Side-chain swaps in a minibinder against a Thermodesulfobacteriota peptidoglycan-binding protein

Target, a peptidoglycan-binding protein from Thermodesulfobacteriota: MFLKKGIQNQNVRCLQEKLNELGFDAGPADGIFGPRTERAVMAFQAEKGLSIDGVVGNETWKALFGESLPVSIEALDSPPPYSQCFDIFGDFRLAAWQEQNLVRCDLSNYEDELKHLYFGWMTPEDRAFVHHNWFGFICHRLVAPRFQAAFGKIVEKGLHRSLKTFDGCFNPRHMRGSGSWSTHSWAIAIDLDAPWNRFGQISFQMSEEVAQCFEEEEFIWGGRWHYRPDAMHFQYCTLR

Starting binder: DEEERLKIINQIINVFRDFRIEVKEKGLLSPEQLRELDRRAQEIIDRARRGELSVDQFRRQIMRLLREFWARRRR

Computed backbone of the complex, before any changes:
Amino acid sequence: MFLKKGIQNQNVRCLQEKLNELGFDAGPADGIFGPRTERAVMAFQAEKGLSIDGVVGNETWKALFGESLPVSIEALDSPPPYSQCFDIFGDFRLAAWQEQNLVRCDLSNYEDELKHLYFGWMTPEDRAFVHHNWFGFICHRLVAPRFQAAFGKIVEKGLHRSLKTFDGCFNPRHMRGSGSWSTHSWAIAIDLDAPWNRFGQISFQMSEEVAQCFEEEEFIWGGRWHYRPDAMHFQYCTLR
Amino acid sequence: DEEERLKIINQIINVFRDFRIEVKEKGLLSPEQLRELDRRAQEIIDRARRGELSVDQFRRQIMRLLREFWARRRR
């Protein structure tokens, strides 16, 4: 559990405020752990004789605040704008990025409820093989708790019974008709029930109740987009 | 249609990626086995990208590869 470059939350804001108060220029206290915040942490660590790694673990946090590191220190409070995805979620084009940032969103607590939810083209035998050996999907480590909480709400409300397919999370690619990278490139977006909710389909079937489960976890739902709705799609970044 | 075909091909590649992350994180395959897995997966992916495999053929070949390496895993 650490604060480091790429994290955006209220704890980062508190960190930046404290560093600035102590005279270490962390930049604006905007809750975004960027290069200026990293340099300020390293300067503070040097001043205190700590390991100079730019990472706020328990020792650095205690030196700043006199208290142990909160258990939920990494979770993002809100989705960043699209323009900050490279800064916040990292550069997925780099060889080390996947190992550093991709985790499984572990849904094994909901296996009985969610075991049918996978790619629609997959045979029952292949799906059983996958789900017997691992359960969940690969996503960005900073968003995994949000995905898990959203599916927990879906299961708790019985809405999982209306969902038929999981259609992907991590998929580095450009958006259709654009030079911009898809939010799936950072593994911060998920597609569900794609055959019934195709991109641009105005009369889509995704339920408001499923969407609310994601939106309560601060995901942005493509079904609300006025120009070209994408009702299969939920992402953890804003359009700008 | 071609867009749907490419989408499913990418989803099959993602099933491989999920497996690859799992076996590495849990230490189930040696570095040599991981390199062999990656080489053989890339050969199949390249054939699919060249249009030499149907979506069904690609799915079957990837899933067969995954089952083979799962059977060879360290317990």

All structures and outcomes below are computed predictions, and none has been verified by experiment.

1. The F19P+I21A+E22D variant is compared with the incumbent, initially the starting design, and its predicted binding is judged worse. All three swaps lie in binder helix 1. Ile21 packs against target Leu102 and Ile138, which the short Ala21 cannot reach. Glu22 forms a salt bridge with target Arg104, whereas Asp22 keeps only the packing on target Trp134. Pro19 still meets Trp134, as Phe19 does, but proline lacks a backbone NH and tends to distort a helix. Lost packing and helix strain are both plausible costs, and their shares cannot be separated.

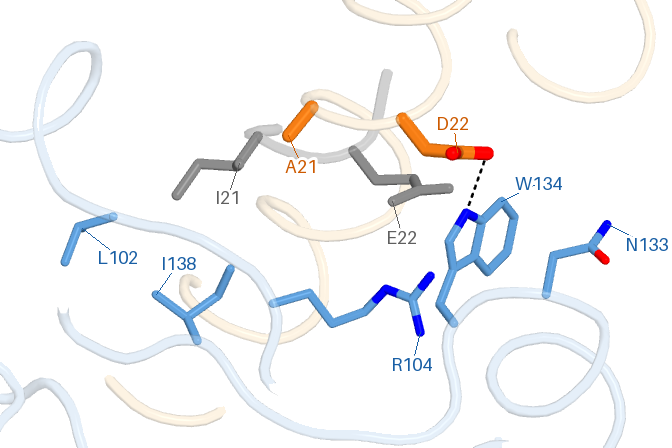
Swaps E22D and I21A beside target Leu102, Arg104, Trp134 and Ile138, with old side chains in gray, new ones in orange and target residues in blue. Dashes in these pictures mark polar contacts in a single prediction; some don't hold up in repeat predictions, and the text doesn't count them.

2. Swap in E4I+R17D+R67L and the binder is predicted to end up weaker. Position 4 has no stable contact as either residue. In helix 1, Arg17 lies against target Phe170 and Pro172, and the short, acidic Asp17 leaves that nonpolar surface uncovered. In helix 3, Arg67 hydrogen-bonds to the backbone of target Glu125, pairs with Asp126 and rests on Phe129; Leu67 keeps only the Phe129 contact. The uncovered surface may explain the decline, but this variant does not isolate it.

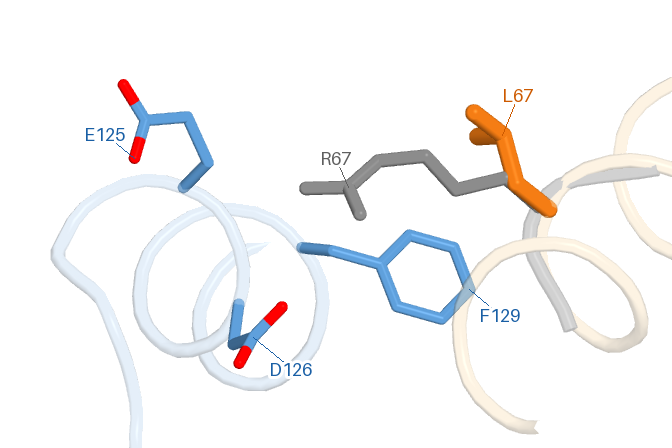
Swap R67L with target Glu125, Asp126 and Phe129.

3. The E4P variant brings no predicted gain and no loss. Neither Glu4 nor Pro4 engages the target consistently, and proline is usually easier to accommodate near the start of a helix than in its middle. Small shifts elsewhere, including a salt bridge from binder Asp18 to target Arg104, bring no net benefit, so the incumbent stays.

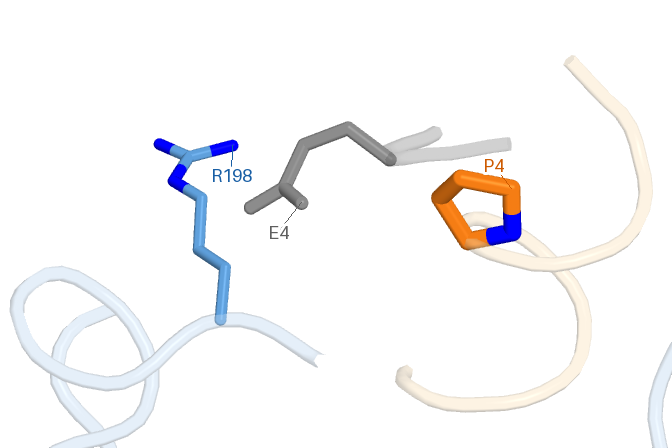
Swap E4P with target Arg198.

4. Within the binder, the I12L swap leaves predicted affinity essentially unaltered. Ile12, in helix 1, packs on Trp121 in a target loop, and Leu12 does the same. The two side chains match in size and hydrophobicity, so the indole ring appears indifferent to where the branch falls. Binder Val15 slips off target Met122 at no evident cost.

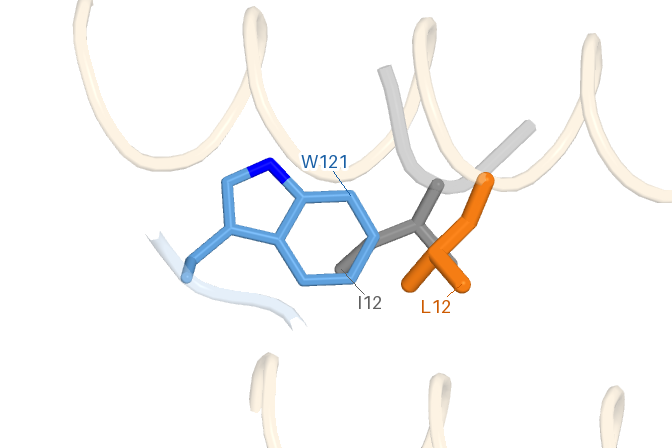
Swap I12L with target Trp121.

5. The I8F+Q11W+R67V variant is set against the incumbent, and its modelled binding is judged worse. Phe8 preserves the packing of Ile8 on target Trp121. Gln11, a helical turn further on, packs on target Phe119 and Trp121 and hydrogen-bonds to both Trp121 and the Asp167 backbone. Trp11 retains only the packing on Trp121, and Val67 gives up everything Arg67 does at the interface. The glutamine amide, able both to donate and to accept hydrogen bonds, probably suits this site better than a bulky ring, although the swaps are only tested together.

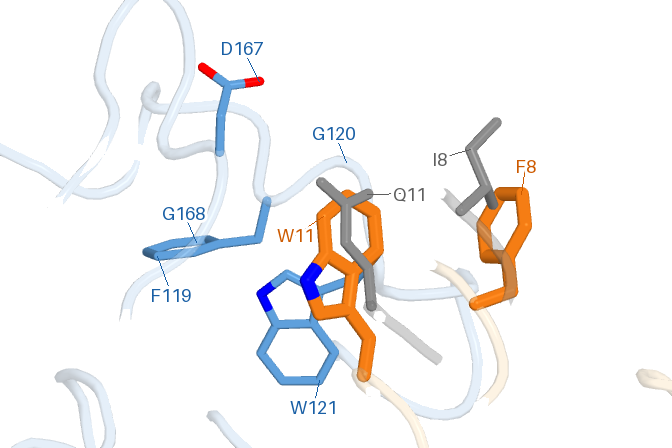
Swaps Q11W and I8F with target Phe119, Trp121 and Asp167.

6. Swap in E3W+K7E+I12L and the design is expected to bind much like the incumbent. Near the start of helix 1, Glu3 forms a salt bridge with target Arg176, while Trp3 instead lies against Arg173 and Arg176. Lys7 only grazes the target, but Glu7 hydrogen-bonds to target Asn171 and pairs with Arg173. Leu12 again rests on Trp121. An acid suits this basic patch, yet the new pairing may simply replace the old one, and the swaps are not carried forward.

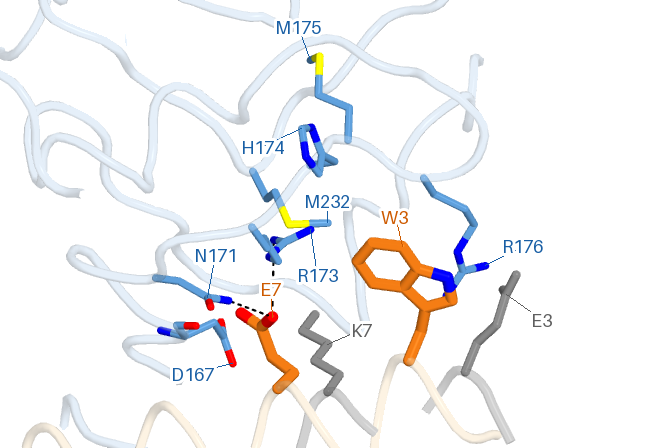
Swaps E3W and K7E with target Asn171, Arg173 and Arg176.

7. The L66Y variant is dropped, as it is predicted to bind the target worse. Leu66, in helix 3, only brushes target Phe129, whereas Tyr66 packs on both Phe129 and His132. That local gain comes with losses in helix 1, where binder Glu22 parts from target Arg104 and Trp134 and binder Ile21 leaves Ile138. Binder Lys7 finds target Asp191 but also approaches the like-charged Arg173. The larger ring may alter how the whole binder sits, so that added contact at one position costs fit elsewhere.

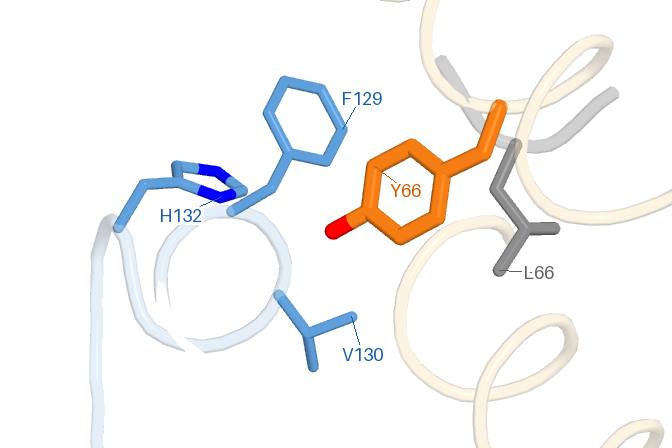
Swap L66Y with target Phe129, Val130 and His132.

8. The E3Q swap makes no appreciable difference to the binder's predicted affinity. Gln3 has the shape of Glu3 without the charge, and the salt bridge with target Arg176 fades to a glancing contact. Binder Asp18 meanwhile pairs with target Arg104. Together with variant 6, this suggests that the Arg176 salt bridge is dispensable, as ion pairs at the rim of an interface often are.

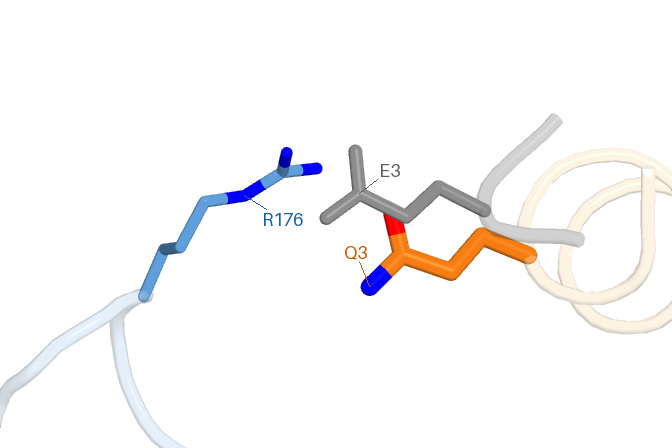
Swap E3Q with target Arg176.

9. The E22D+K26R+R67L variant is compared with the incumbent, and its computed binding is judged about equivalent. Asp22 is left barely in reach of target Arg104, position 26 has no lasting contact as lysine or arginine, and Leu67 keeps only the packing on target Phe129. Gains elsewhere, such as binder Asn10 hydrogen-bonding to target Asn171, may offset these losses. Because E22D and R67L are tolerated here, suspicion shifts toward F19P or I21A in variant 1 and toward R17D in variant 2.

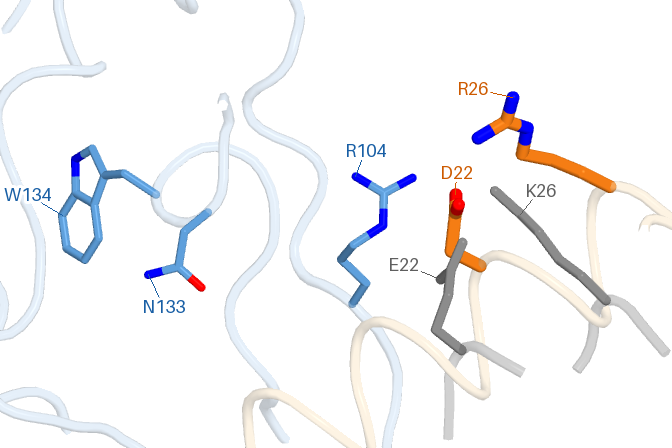
Swaps E22D and K26R with target Arg104, Asn133 and Trp134.

10. Swap in R67H and the binder is predicted to hold the target about as well as the incumbent does. His67 packs on target Phe129 but reproduces neither the salt bridge with Asp126 nor the hydrogen bond to the Glu125 backbone. As a lone swap, it indicates that the polar contacts of Arg67 contribute little overall. Covering Phe129 may matter more, since both equivalent variants at this position do so, though variant 2 shows that this cannot rescue every combination.

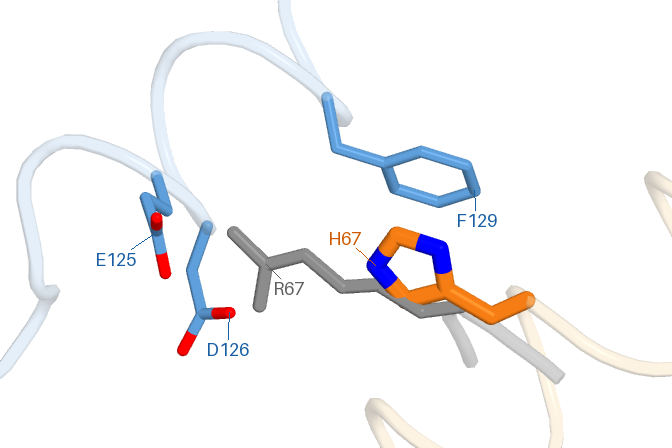
Swap R67H with target Glu125, Asp126 and Phe129.

11. The R17F variant comes out even, with no predicted gain or loss. Phe17 keeps the packing of Arg17 on target Phe170 and exchanges Pro172 for Gln98. The positive charge therefore seems unnecessary. Both the long aliphatic stem of arginine and an aromatic ring can cover Phe170, which the aspartate of variant 2 cannot.

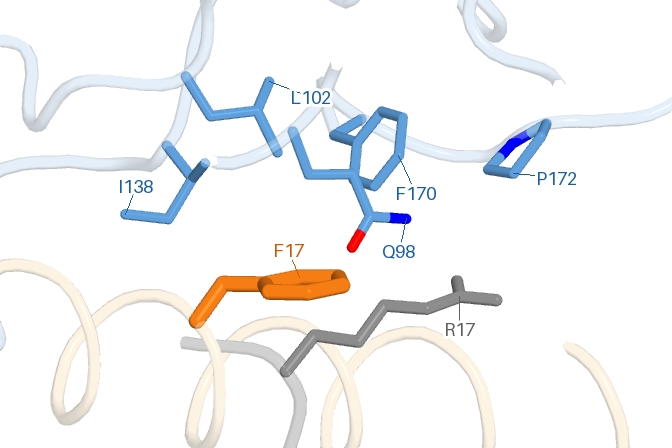
Swap R17F with target Gln98, Phe170 and Pro172.

12. Within the binder, the D18G swap increases predicted affinity, and this variant becomes the incumbent. Asp18, in helix 1, presses against target Ile138, whereas Gly18 makes only slight contact with Ile138 and Trp134. Nearby, binder Asn10 gains a hydrogen bond to the backbone of target Phe170, Asn14 packs on Phe170, and Arg17 hydrogen-bonds to Gln98, while Val15 and Ile21 lose some packing. Similar gains appear in variants that do not improve, so they are unlikely to be the whole explanation. Burying a carboxylate against a hydrophobic residue is costly, and removing it probably outweighs the poor helix propensity of glycine.

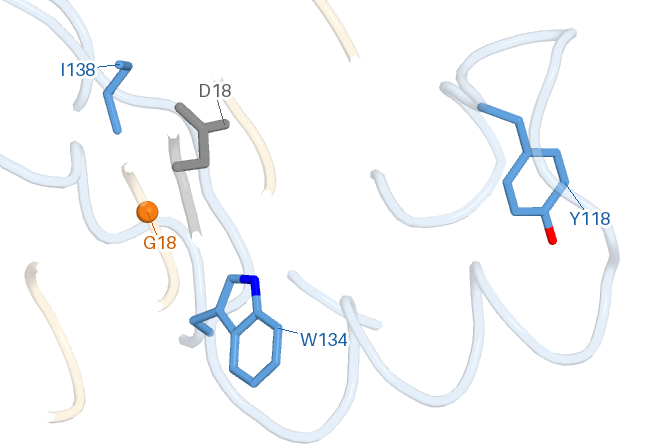
Swap D18G with target Tyr118, Trp134 and Ile138.

13. The I21L+E22L+F58A variant is compared with the new incumbent, and its predicted binding is judged better; all three swaps are carried forward alongside D18G. Ile21, which in the Gly18 background packs on target Leu102 and Val103, gives way to a leucine lying along the same strand at Val103 and Arg104. Leu22 trades the Arg104 salt bridge and the Trp134 contact for packing on Arg104, Asn133 and Phe135. Binder Glu25 takes over the pairing with Arg104, while binder Phe19 switches from target Trp134 to Phe135 and Val15 from Trp121 to Tyr118. The gain may come from broader nonpolar packing with the arginine's charge still satisfied. Position 58, in helix 3, has no stable target contact before or after, but an indirect effect cannot be excluded, and no single swap can be credited.

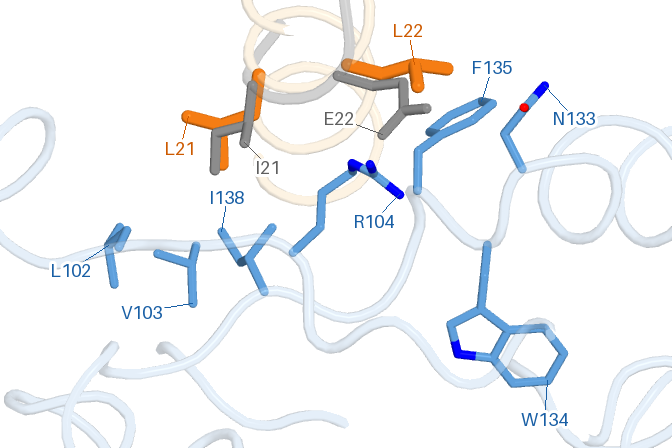
Swaps I21L and E22L with target Val103, Arg104, Asn133 and Phe135.

14. Swap in N10L+F19Y+L66R and the binder is predicted to end up far weaker. Leu10 still packs on target Asn171 but cannot make the hydrogen bond of Asn10 to the Phe170 backbone. Tyr19 loses the hold of Phe19 on target Phe135. Leu66, which in the incumbent packs on target Phe129 and Phe135, becomes an arginine that merely skims Val130. The binder shifts on the target, and its Glu3, Ile8 and Gln11 lose contacts with Arg176, Trp121 and Phe119, respectively. Bringing a hydroxyl and a charge to the aromatic patch is a likely cause, though the lost hydrogen bond may contribute.

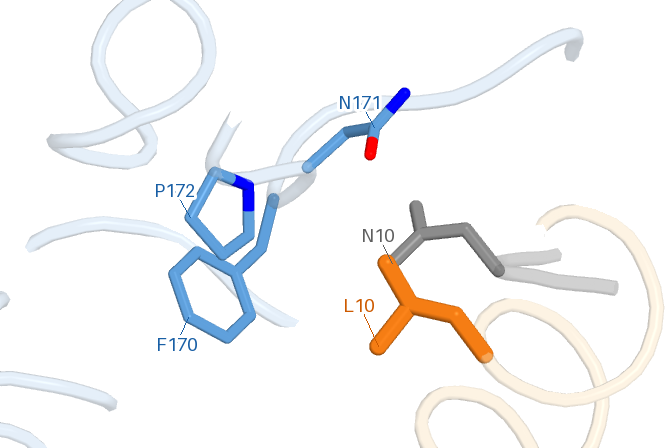
Swap N10L with target Phe170, Asn171 and Pro172.

15. The K7Q+L21Q+M63K variant is dropped, with far worse predicted binding. Position 7 stays marginal as glutamine. Gln21 keeps the contact with target Arg104 but loses the nonpolar Val103. In helix 3, Met63 packs on target Asp126 and Phe129, whereas Lys63 forms salt bridges with Glu125 and Asp126 and leaves the ring. Binder Gln11 also loses target Phe119 and its hydrogen bond to the Asp167 backbone. The new ion pairs apparently cannot make up for the lost packing and hydrogen bonding, although the damage cannot be assigned to one swap.

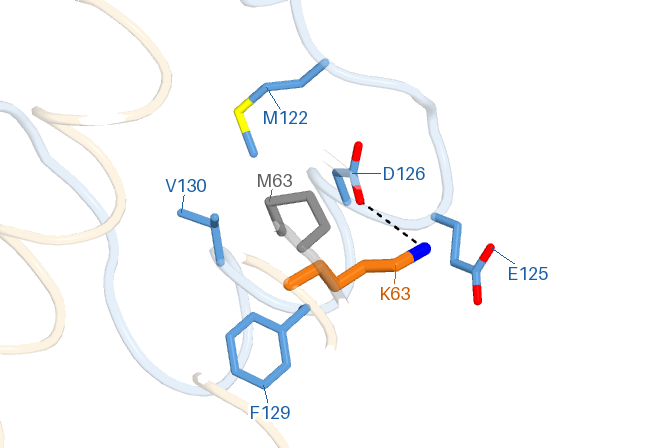
Swap M63K with target Glu125, Asp126 and Phe129.

The best design overall is variant 13, which carries D18G+I21L+E22L+F58A. It is predicted to bind far better than the starting design, and its interface is modelled with confidence.

Final binder: DEEERLKIINQIINVFRGFRLLVKEKGLLSPEQLRELDRRAQEIIDRARRGELSVDQARRQIMRLLREFWARRRR

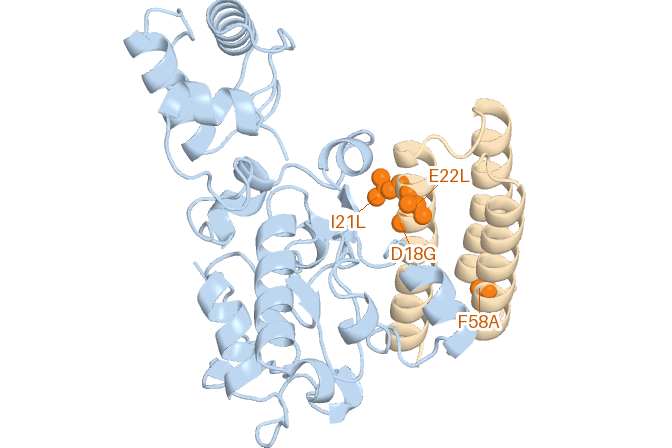
The final complex, with the target in pale blue, the binder in pale orange and the side chains that differ from the start as orange spheres.

The predictions favor a binder that covers this target's aromatic and aliphatic patches with helices 1 and 3. In helix 1, that means hydrophobic residues at positions 8 and 12 against target Trp121 and at 15 against Tyr118 and Phe119. Amides suit positions 10, 11 and 14, where they hydrogen-bond to the target backbone at Asp167 and Phe170. Position 17 appears to need enough length or bulk to cover Phe170, and position 18 does better as glycine than as aspartate beside Ile138. Phe19, Leu21 and Leu22 are favored against target Val103, Arg104 and Phe135, with Glu25 pairing with the arginine. In helix 3, Met63, Leu66 and Trp70 cover target Phe129, and Arg59 bridges Trp121 and Asp126.

The salt bridges from binder positions 3 and 67 appear optional. The predictions disfavor tyrosine at 66 and, on evidence from combined swaps only, proline in the middle of helix 1, tryptophan at 11, a short acid at 17, and polar or charged replacements at 19, 21, 63 and 66.